An aspartate that follows two consecutive prolines marks a loop on our target, a DUF5709 domain-containing protein from Halobacteria. Around it, short helices and loops form a strongly acidic site with a few hydrophobic side chains.

The target sequence is: MTEYELHEPEYSGTTAEGWDAPQAEDFDTDDLSEIDDRFLLSSSGFPPDDFTDLKLPVVGPDGNLNENALQAAHGGAHSVEAVDDLDDDTEGNVKDLLEELSREEFDADIGG

The binder is a 119-residue nanobody, which starts as: QVQLVESGGGLVQPGGSLRLSCAASGRRFSFYSMNWVRQPPGKGLEWVSGIRGSGRTTTYADSVEGRFTIIRDNDKKMVYLQMTSLKTEDTAVYYCARTWGIGGPIDYEGQGTQVTVSS

A model of the two together, with the target as the first chain:
Amino acid sequence: MTEYELHEPEYSGTTAEGWDAPQAEDFDTDDLSEIDDRFLLSSSGFPPDDFTDLKLPVVGPDGNLNENALQAAHGGAHSVEAVDDLDDDTEGNVKDLLEELSREEFDADIGG
Amino acid sequence: QVQLVESGGGLVQPGGSLRLSCAASGRRFSFYSMNWVRQPPGKGLEWVSGIRGSGRTTTYADSVEGRFTIIRDNDKKMVYLQMTSLKTEDTAVYYCARTWGIGGPIDYEGQGTQVTVSS
Repeated sequence: MTEYELHEPEYSGTTAEGWDAPQAEDFDTDDLSEIDDRFLLSSSGFPPDDFTDLKLPVVGPDGNLNENALQAAHGGAHSVEAVDDLDDDTEGNVKDLLEELSREEFDADIGG
Repeated sequence: QVQLVESGGGLVQPGGSLRLSCAASGRRFSFYSMNWVRQPPGKGLEWVSGIRGSGRTTTYADSVEGRFTIIRDNDKKMVYLQMTSLKTEDTAVYYCARTWGIGGPIDYEGQGTQVTVSS
């Protein structure tokens, strides 16, 4: 059973530009603890055991919370709903967090 | 670009010990799982052992568990395979391989180091 840990992201600003989920090569560091706060979930805690344990990026390499990333993480093929072995309570908490961030930072309601 | 360079292979008698080393170049070494895989003479690749990026989690093939130990040093960008109680069946070319998580696809592997266990 995979036990995911959820945490709030850390970011220095916000953006609404186009979103592509960052790859490992997009980060300029050798230390996962410097970038793990840009992802909402980890299957091995924070800091994670390796990069692939991090799920649901919402802050890009630029350090900005991305409005399109919140939408992508909330619903669709690469959203919280697609995370393998995620329990329903954690999925709900992720959606609640995404909706809160969208309202607080972008005045948007991605939950409907 | 990433390069992986294995060393430490050689000829050893059954019951002996060897320590293999893998030197990695490139950035973000700690992001990735590292593995040892081997190719016995005339056979395909066989996974031997893996270690997650943090070094906190290791896994072993049943055939080597209890005899082999995988270790990583992220500061030096090194992976080691400490082999003990070697058997003739362990004869193979040993490769260091980088993967996306344990059991994930290999994206880089080295040129290998030969281990020969023979009397």

Numbering runs sequentially along each chain, not by an antibody scheme. All structures and effects on binding here are computed, not measured.

That aspartate is target Asp49, and the binder's CDR2 loop gathers around it. CDR1 meets the target from Ala24 to Leu32, and also at Phe51. Each variant is made from, and compared with, the best design so far, called the parent.

Under R28N and W100A, predicted binding is better. In CDR1, Arg28 hydrogen-bonds to the backbone of target Ala24 and Phe27 and rests against Glu25, whereas Asn28 bonds to the backbone of target Thr29. Further along the binder, Ala100 gives up most of the tryptophan's packing against target Ala24 and Thr52. Binder Arg27 and Phe31 gain contacts, so the smaller side chains may let CDR1 settle, though neither can be credited alone. This variant becomes the parent.

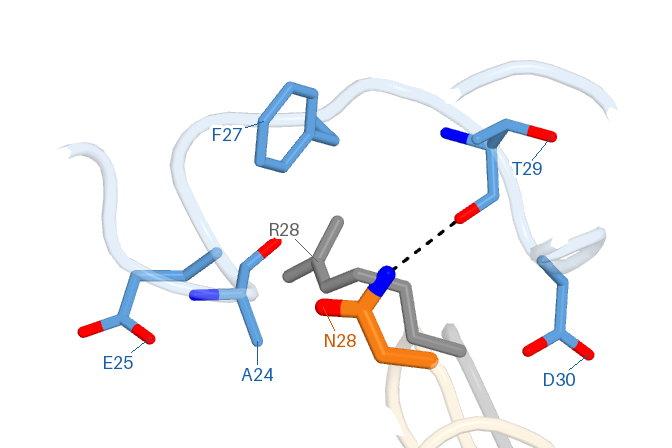
R28N, with the old side chain gray, the new one orange, and target Ala24, Glu25, Phe27, Thr29 and Asp30 blue. The close-ups each come from a single predicted structure, whose polar contacts are dashed; the discussion ignores those that don't recur across predictions.

The variant with S54D and I102M should bind far less tightly than the parent. In CDR2, Ser54 holds target Asp49 through side-chain and backbone hydrogen bonds, while binder Ile102 only grazes target Asp50. The variant cannot be placed reliably. Repulsion between Asp54 and the target's carboxylate is a plausible cause.

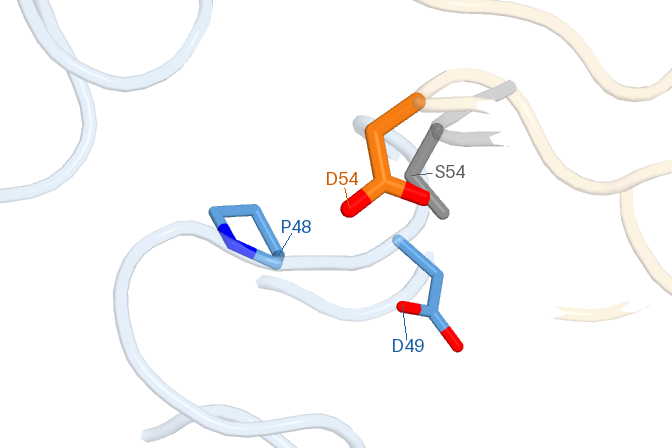
S54D beside target Pro48 and Asp49.

Modelling suggests that Y32R greatly hinders recognition of the target. Tyr32 of CDR1 only brushes target Ala24, Glu25 and Asp50, yet with arginine no dependable complex emerges. Those light contacts do not explain the loss; perhaps the ring supports the loop's shape.

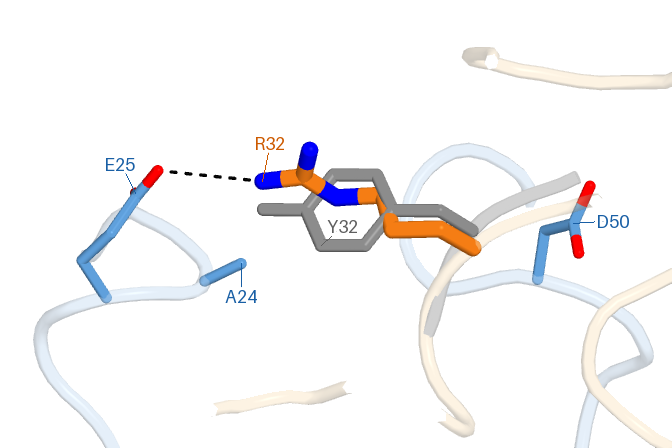
Y32R with target Ala24, Glu25 and Asp50.

Once F31I and S54H are in place, the nanobody is expected to bind much more loosely. Phe31 of CDR1 nestles among target Ala24, Thr29, Asp30, Leu32 and Phe51. The variant's pose is uncertain, but branched isoleucine may fill that space poorly, and histidine may crowd target Asp49 where serine fits.

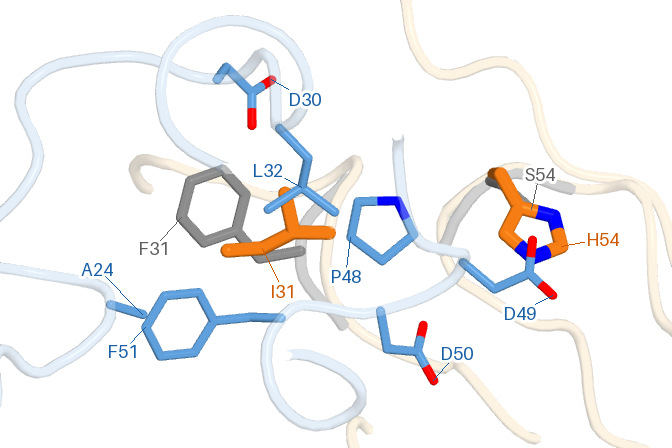
F31I and S54H laid onto the parent's pose, near target Ala24, Leu32, Asp49 and Phe51.

S30K with F31W is likely to be highly detrimental to binding. In the parent, Ser30 of CDR1 hydrogen-bonds to the backbone of target Asp30, next to the binder's Phe31. The variant finds no convincing arrangement. Although lysine complements the site's charge, either larger side chain could overfill this corner.

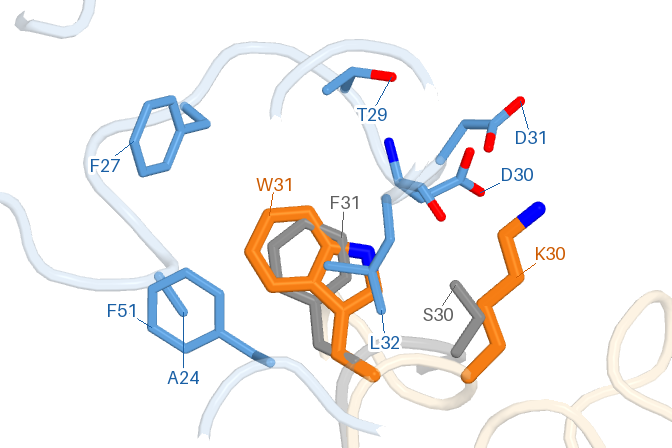
S30K and F31W near target Phe27, Asp30, Asp31, Leu32 and Phe51.

Under F29L and R52T, computed binding is worse. Arg52 of CDR2 forms salt bridges with target Asp50 and Asp53, whereas the short, neutral threonine merely leans on target Asp49. Position 29 of CDR1 hardly meets the target with either side chain, though binder Phe31 loses contact with target Thr29. The missing salt bridges are the likeliest cost.

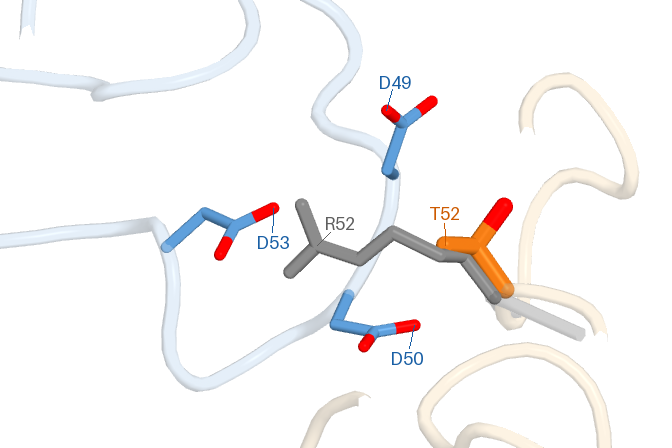
R52T with target Asp49, Asp50 and Asp53.

The variant carrying R52Y and R56L should hold the target far less tightly. Arg56, also in CDR2, pairs with target Asp49 and hydrogen-bonds to the backbone of target Pro47. With both arginines gone, no trustworthy pose appears, probably because neither newcomer answers the acidic loop's charge.

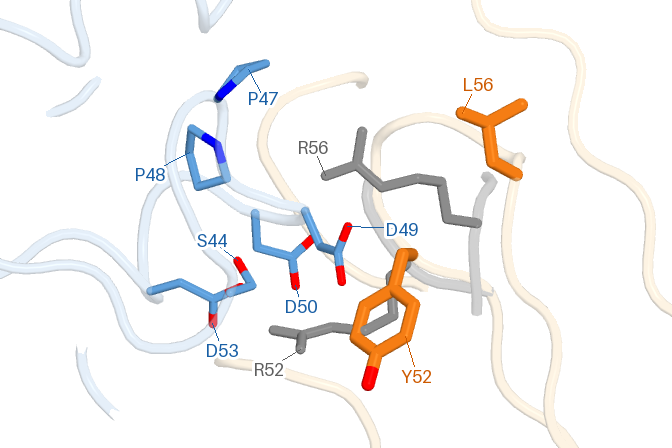
R52Y and R56L near target Pro47, Asp49, Asp50 and Asp53.

Our model suggests that I102L enhances recognition. Isoleucine and leucine both lie at the edge of the interface, just skimming target Asp50, so local contacts do not explain the gain. Elsewhere, binder Phe31 now reaches target Phe27, hinting at an indirect adjustment of fit. Leu102 is carried into the new parent.

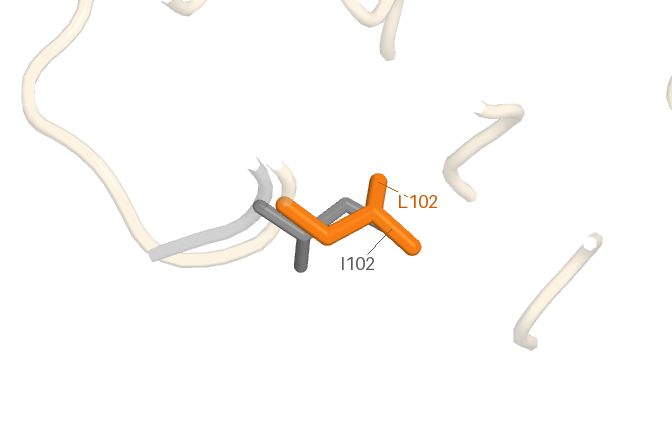
I102L, with no target residue close enough to draw.

With F31H and R52N installed, the nanobody is predicted to bind much more loosely. Histidine puts a polar ring where Phe31 meets hydrophobic target residues, and asparagine cannot supply the salt bridges that Arg52 now makes with target Asp49, Asp50 and Asp53. Either change could explain why the variant has no clear placement.

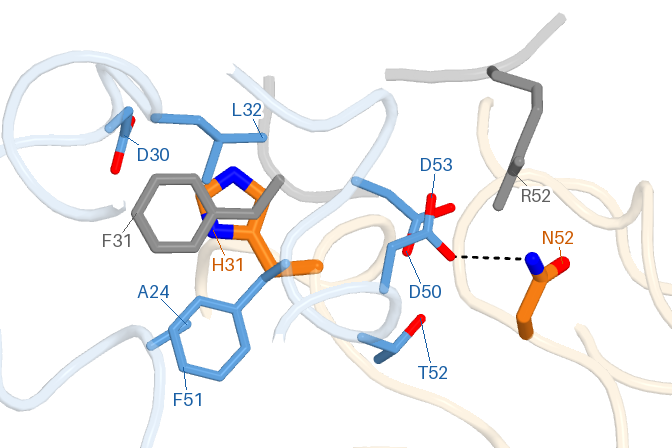
F31H and R52N near target Ala24, Leu32, Asp50, Phe51 and Asp53.

Relative to the parent, S54R with R56L is likely to be very harmful to binding. Arg54 takes over the hydrogen bond to the backbone of target Pro47, and Leu56 rests against target Asp49. However, that aspartate loses both the serine's side-chain hydrogen bond and its salt bridge to position 56, and backbone bonds from binder Ser33 and Ala100 disappear. Shifting the positive charge along CDR2 apparently cannot reproduce the original geometry.

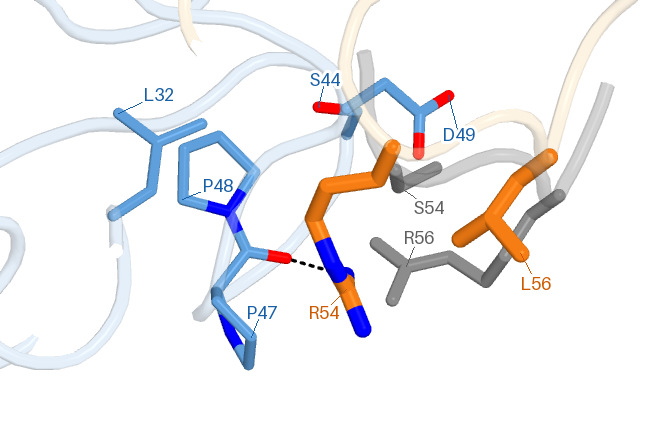
S54R and R56L with target Leu32, Ser44, Pro47, Pro48 and Asp49.

Under R52H and G53H, modelled binding is far worse. Beside the salt bridges of Arg52, the backbone of Gly53 in CDR2 hydrogen-bonds to target Asp49 and Asp50. The variant's pose is unresolved, but a mostly neutral histidine is a poor stand-in for arginine, and so close an approach may leave no room for a side chain at 53.

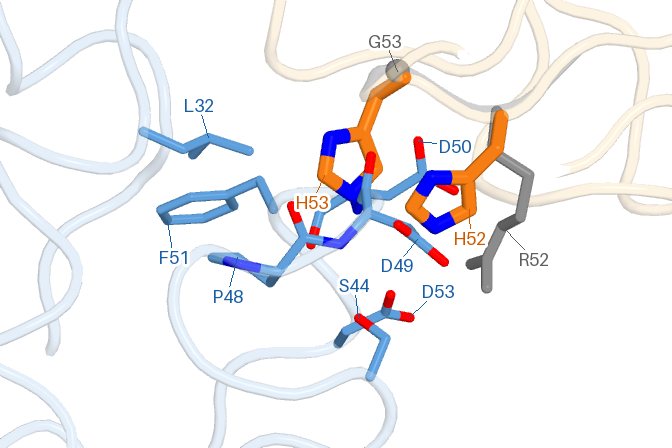
R52H and G53H laid onto the parent's pose, near target Asp49, Asp50, Phe51 and Asp53.

The variant with N28G and F31Y should bind much less tightly. Gly28 keeps its backbone bond to target Asp30 but loses the asparagine's bonds to the backbone of target Phe27 and Thr29. Tyr31 retains most of the ring's packing and adds a hydrogen bond to target Thr29, yet loses touch with target Phe27. The missing amide, an awkwardly placed hydroxyl, or both may be responsible.

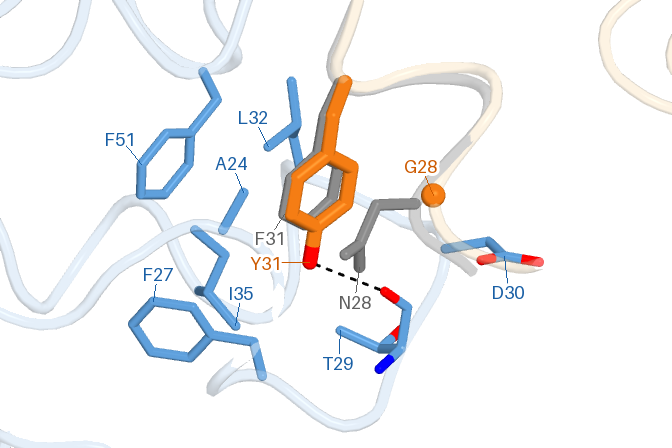
N28G and F31Y near target Phe27, Thr29, Asp30, Leu32 and Phe51.

The prediction is that R56K with A100W strongly hinders recognition. Lys56 keeps the charge but scarcely reaches target Asp49, losing the salt bridge and the bond to target Pro47. The restored Trp100 lies against target Thr52 in place of alanine's backbone hydrogen bond, and binder Ser33 loses its backbone bond to target Asp50. Arginine's reach and branched tip may matter, although the tryptophan could share the blame.

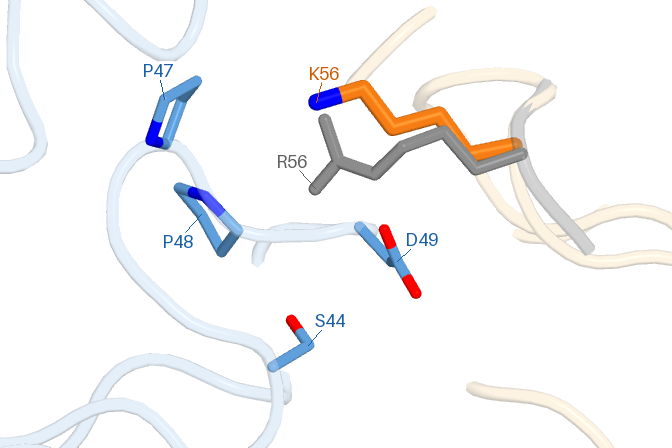
R56K with target Ser44, Pro47, Pro48 and Asp49.

Once R52H is made alone, the nanobody is expected to bind far more loosely. No reliable complex forms without the arginine that bridges target Asp49, Asp50 and Asp53, and here the effect belongs to position 52. Since the earlier threonine variant keeps a pose, histidine's shape may add to the cost of losing the charge.

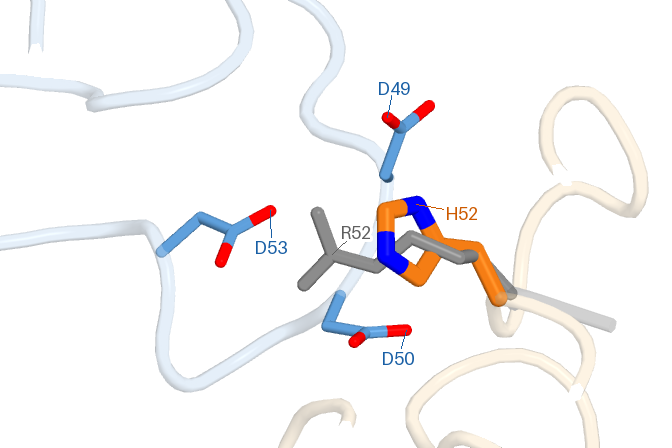
R52H with target Asp49, Asp50 and Asp53.

L102H is likely to be detrimental to binding. Histidine, like leucine, only grazes target Asp50, but binder Phe31 loses the contact with target Phe27 that arrived with Leu102. This again suggests that position 102 acts indirectly.

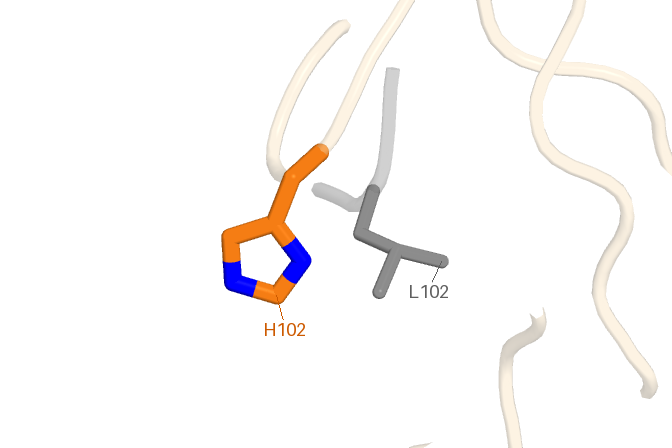
L102H, with no target residue near enough to show.

Under G26R and R56V, predicted binding is much worse. Gly26 of CDR1 makes only glancing contact with target Asp30, while valine cannot reproduce the bonds from Arg56 to target Pro47 and Asp49. The variant lacks a credible pose. Losing Arg56 is the simpler explanation, though replacing glycine could also strain CDR1.

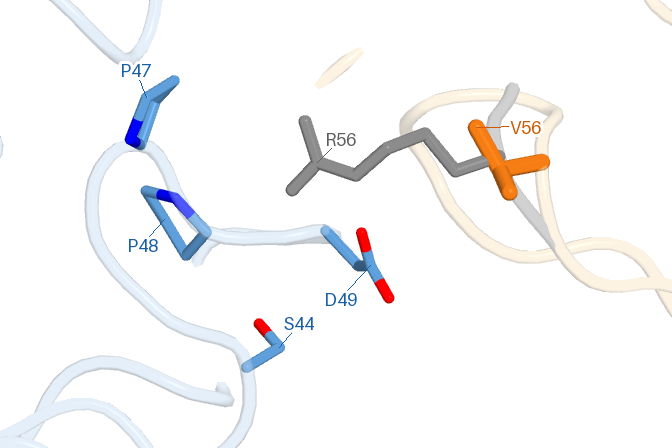
R56V with target Ser44, Pro47, Pro48 and Asp49.

The R27F variant should bind about as well as the parent. Arg27 of CDR1 forms a salt bridge with target Asp28, whereas the phenylalanine makes no lasting contact. Binder Asn28 loses its backbone bond to target Asp30, while binder Tyr32 gains packing against target Ala24. This salt bridge seems dispensable, or its loss is offset. The parent keeps Arg27.

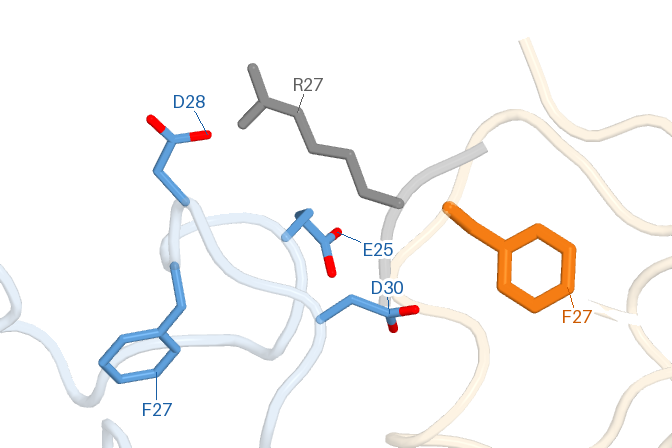
R27F with target Glu25, Phe27, Asp28 and Asp30.

Modelling suggests that S30G with T57N enhances recognition. Where Ser30 uses its hydroxyl to bond to the backbone of target Asp30, Gly30 bonds backbone to backbone, and binder Asn28 gains a similar bond with target Thr29. In CDR2, Asn57 stays as marginal to target Asp49 as threonine. Glycine may let the main chains draw closer, but its effect is not isolated. Both replacements enter the parent.

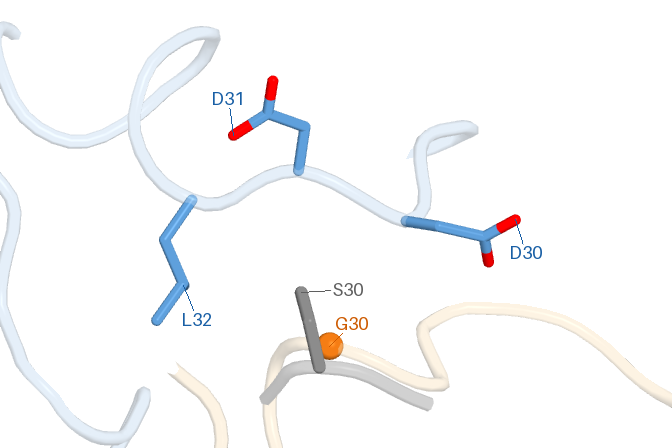
S30G with target Asp30, Asp31 and Leu32.

With F31M and N57R in place, the nanobody is predicted to bind much more loosely. Met31 touches the same target residues as phenylalanine, now including Ile35, and Arg57 hardly engages target Asp49. Binder Tyr32 and Arg56 gain contacts, but Arg27 loses packing against target Asp28, and Asn28 loses bonds to target Phe27 and Thr29. Flexible methionine may brace CDR1 less well than a ring, though a cost from Arg57 cannot be excluded.

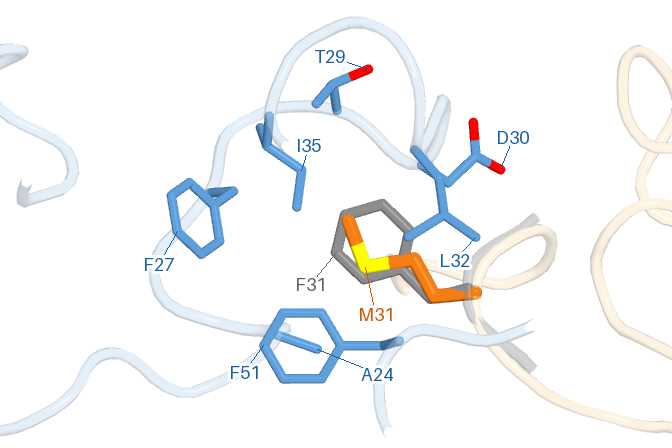
F31M among target Ala24, Phe27, Thr29, Asp30, Leu32, Ile35 and Phe51.

The best design overall carries R28N, S30G, T57N, W100A and I102L. It is predicted to bind far better than the start, with a confidently modelled interface.

Its sequence is: QVQLVESGGGLVQPGGSLRLSCAASGRNFGFYSMNWVRQPPGKGLEWVSGIRGSGRNTTYADSVEGRFTIIRDNDKKMVYLQMTSLKTEDTAVYYCARTAGLGGPIDYEGQGTQVTVSS

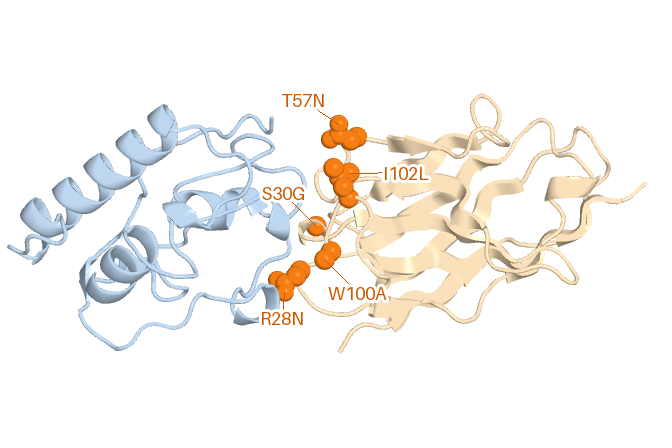
The final complex, with the target pale blue, the binder pale orange, and side chains that differ from the start as orange spheres.

Against the target's acidic stretch of Asp49, Asp50 and Asp53, the predictions favor arginines at binder positions 52 and 56, with small Gly53 and Ser54 hydrogen-bonding between them. The evidence is most direct for Arg52, since the others change only in pairs. Against the hydrophobic patch of target Ala24, Phe27, Leu32, Ile35 and Phe51, they favor phenylalanine at 31: every variant replacing it fares far worse, though each carries a second replacement. Nearby, binder Asn28 and Gly30 suit the target backbone around Thr29 and Asp30. At the margin, the preferred design has a small alanine at 100 and leucine at 102, while position 27 can do without its charge.

The predictions argue against removing either CDR2 arginine, putting an acid at 54, adding bulk at 30, 53 or 54, or swapping Tyr32 for arginine. Acidic as this target is, no variant that introduces a positive residue improves predicted binding. Charge appears to help where its reach and geometry match the target's carboxylates.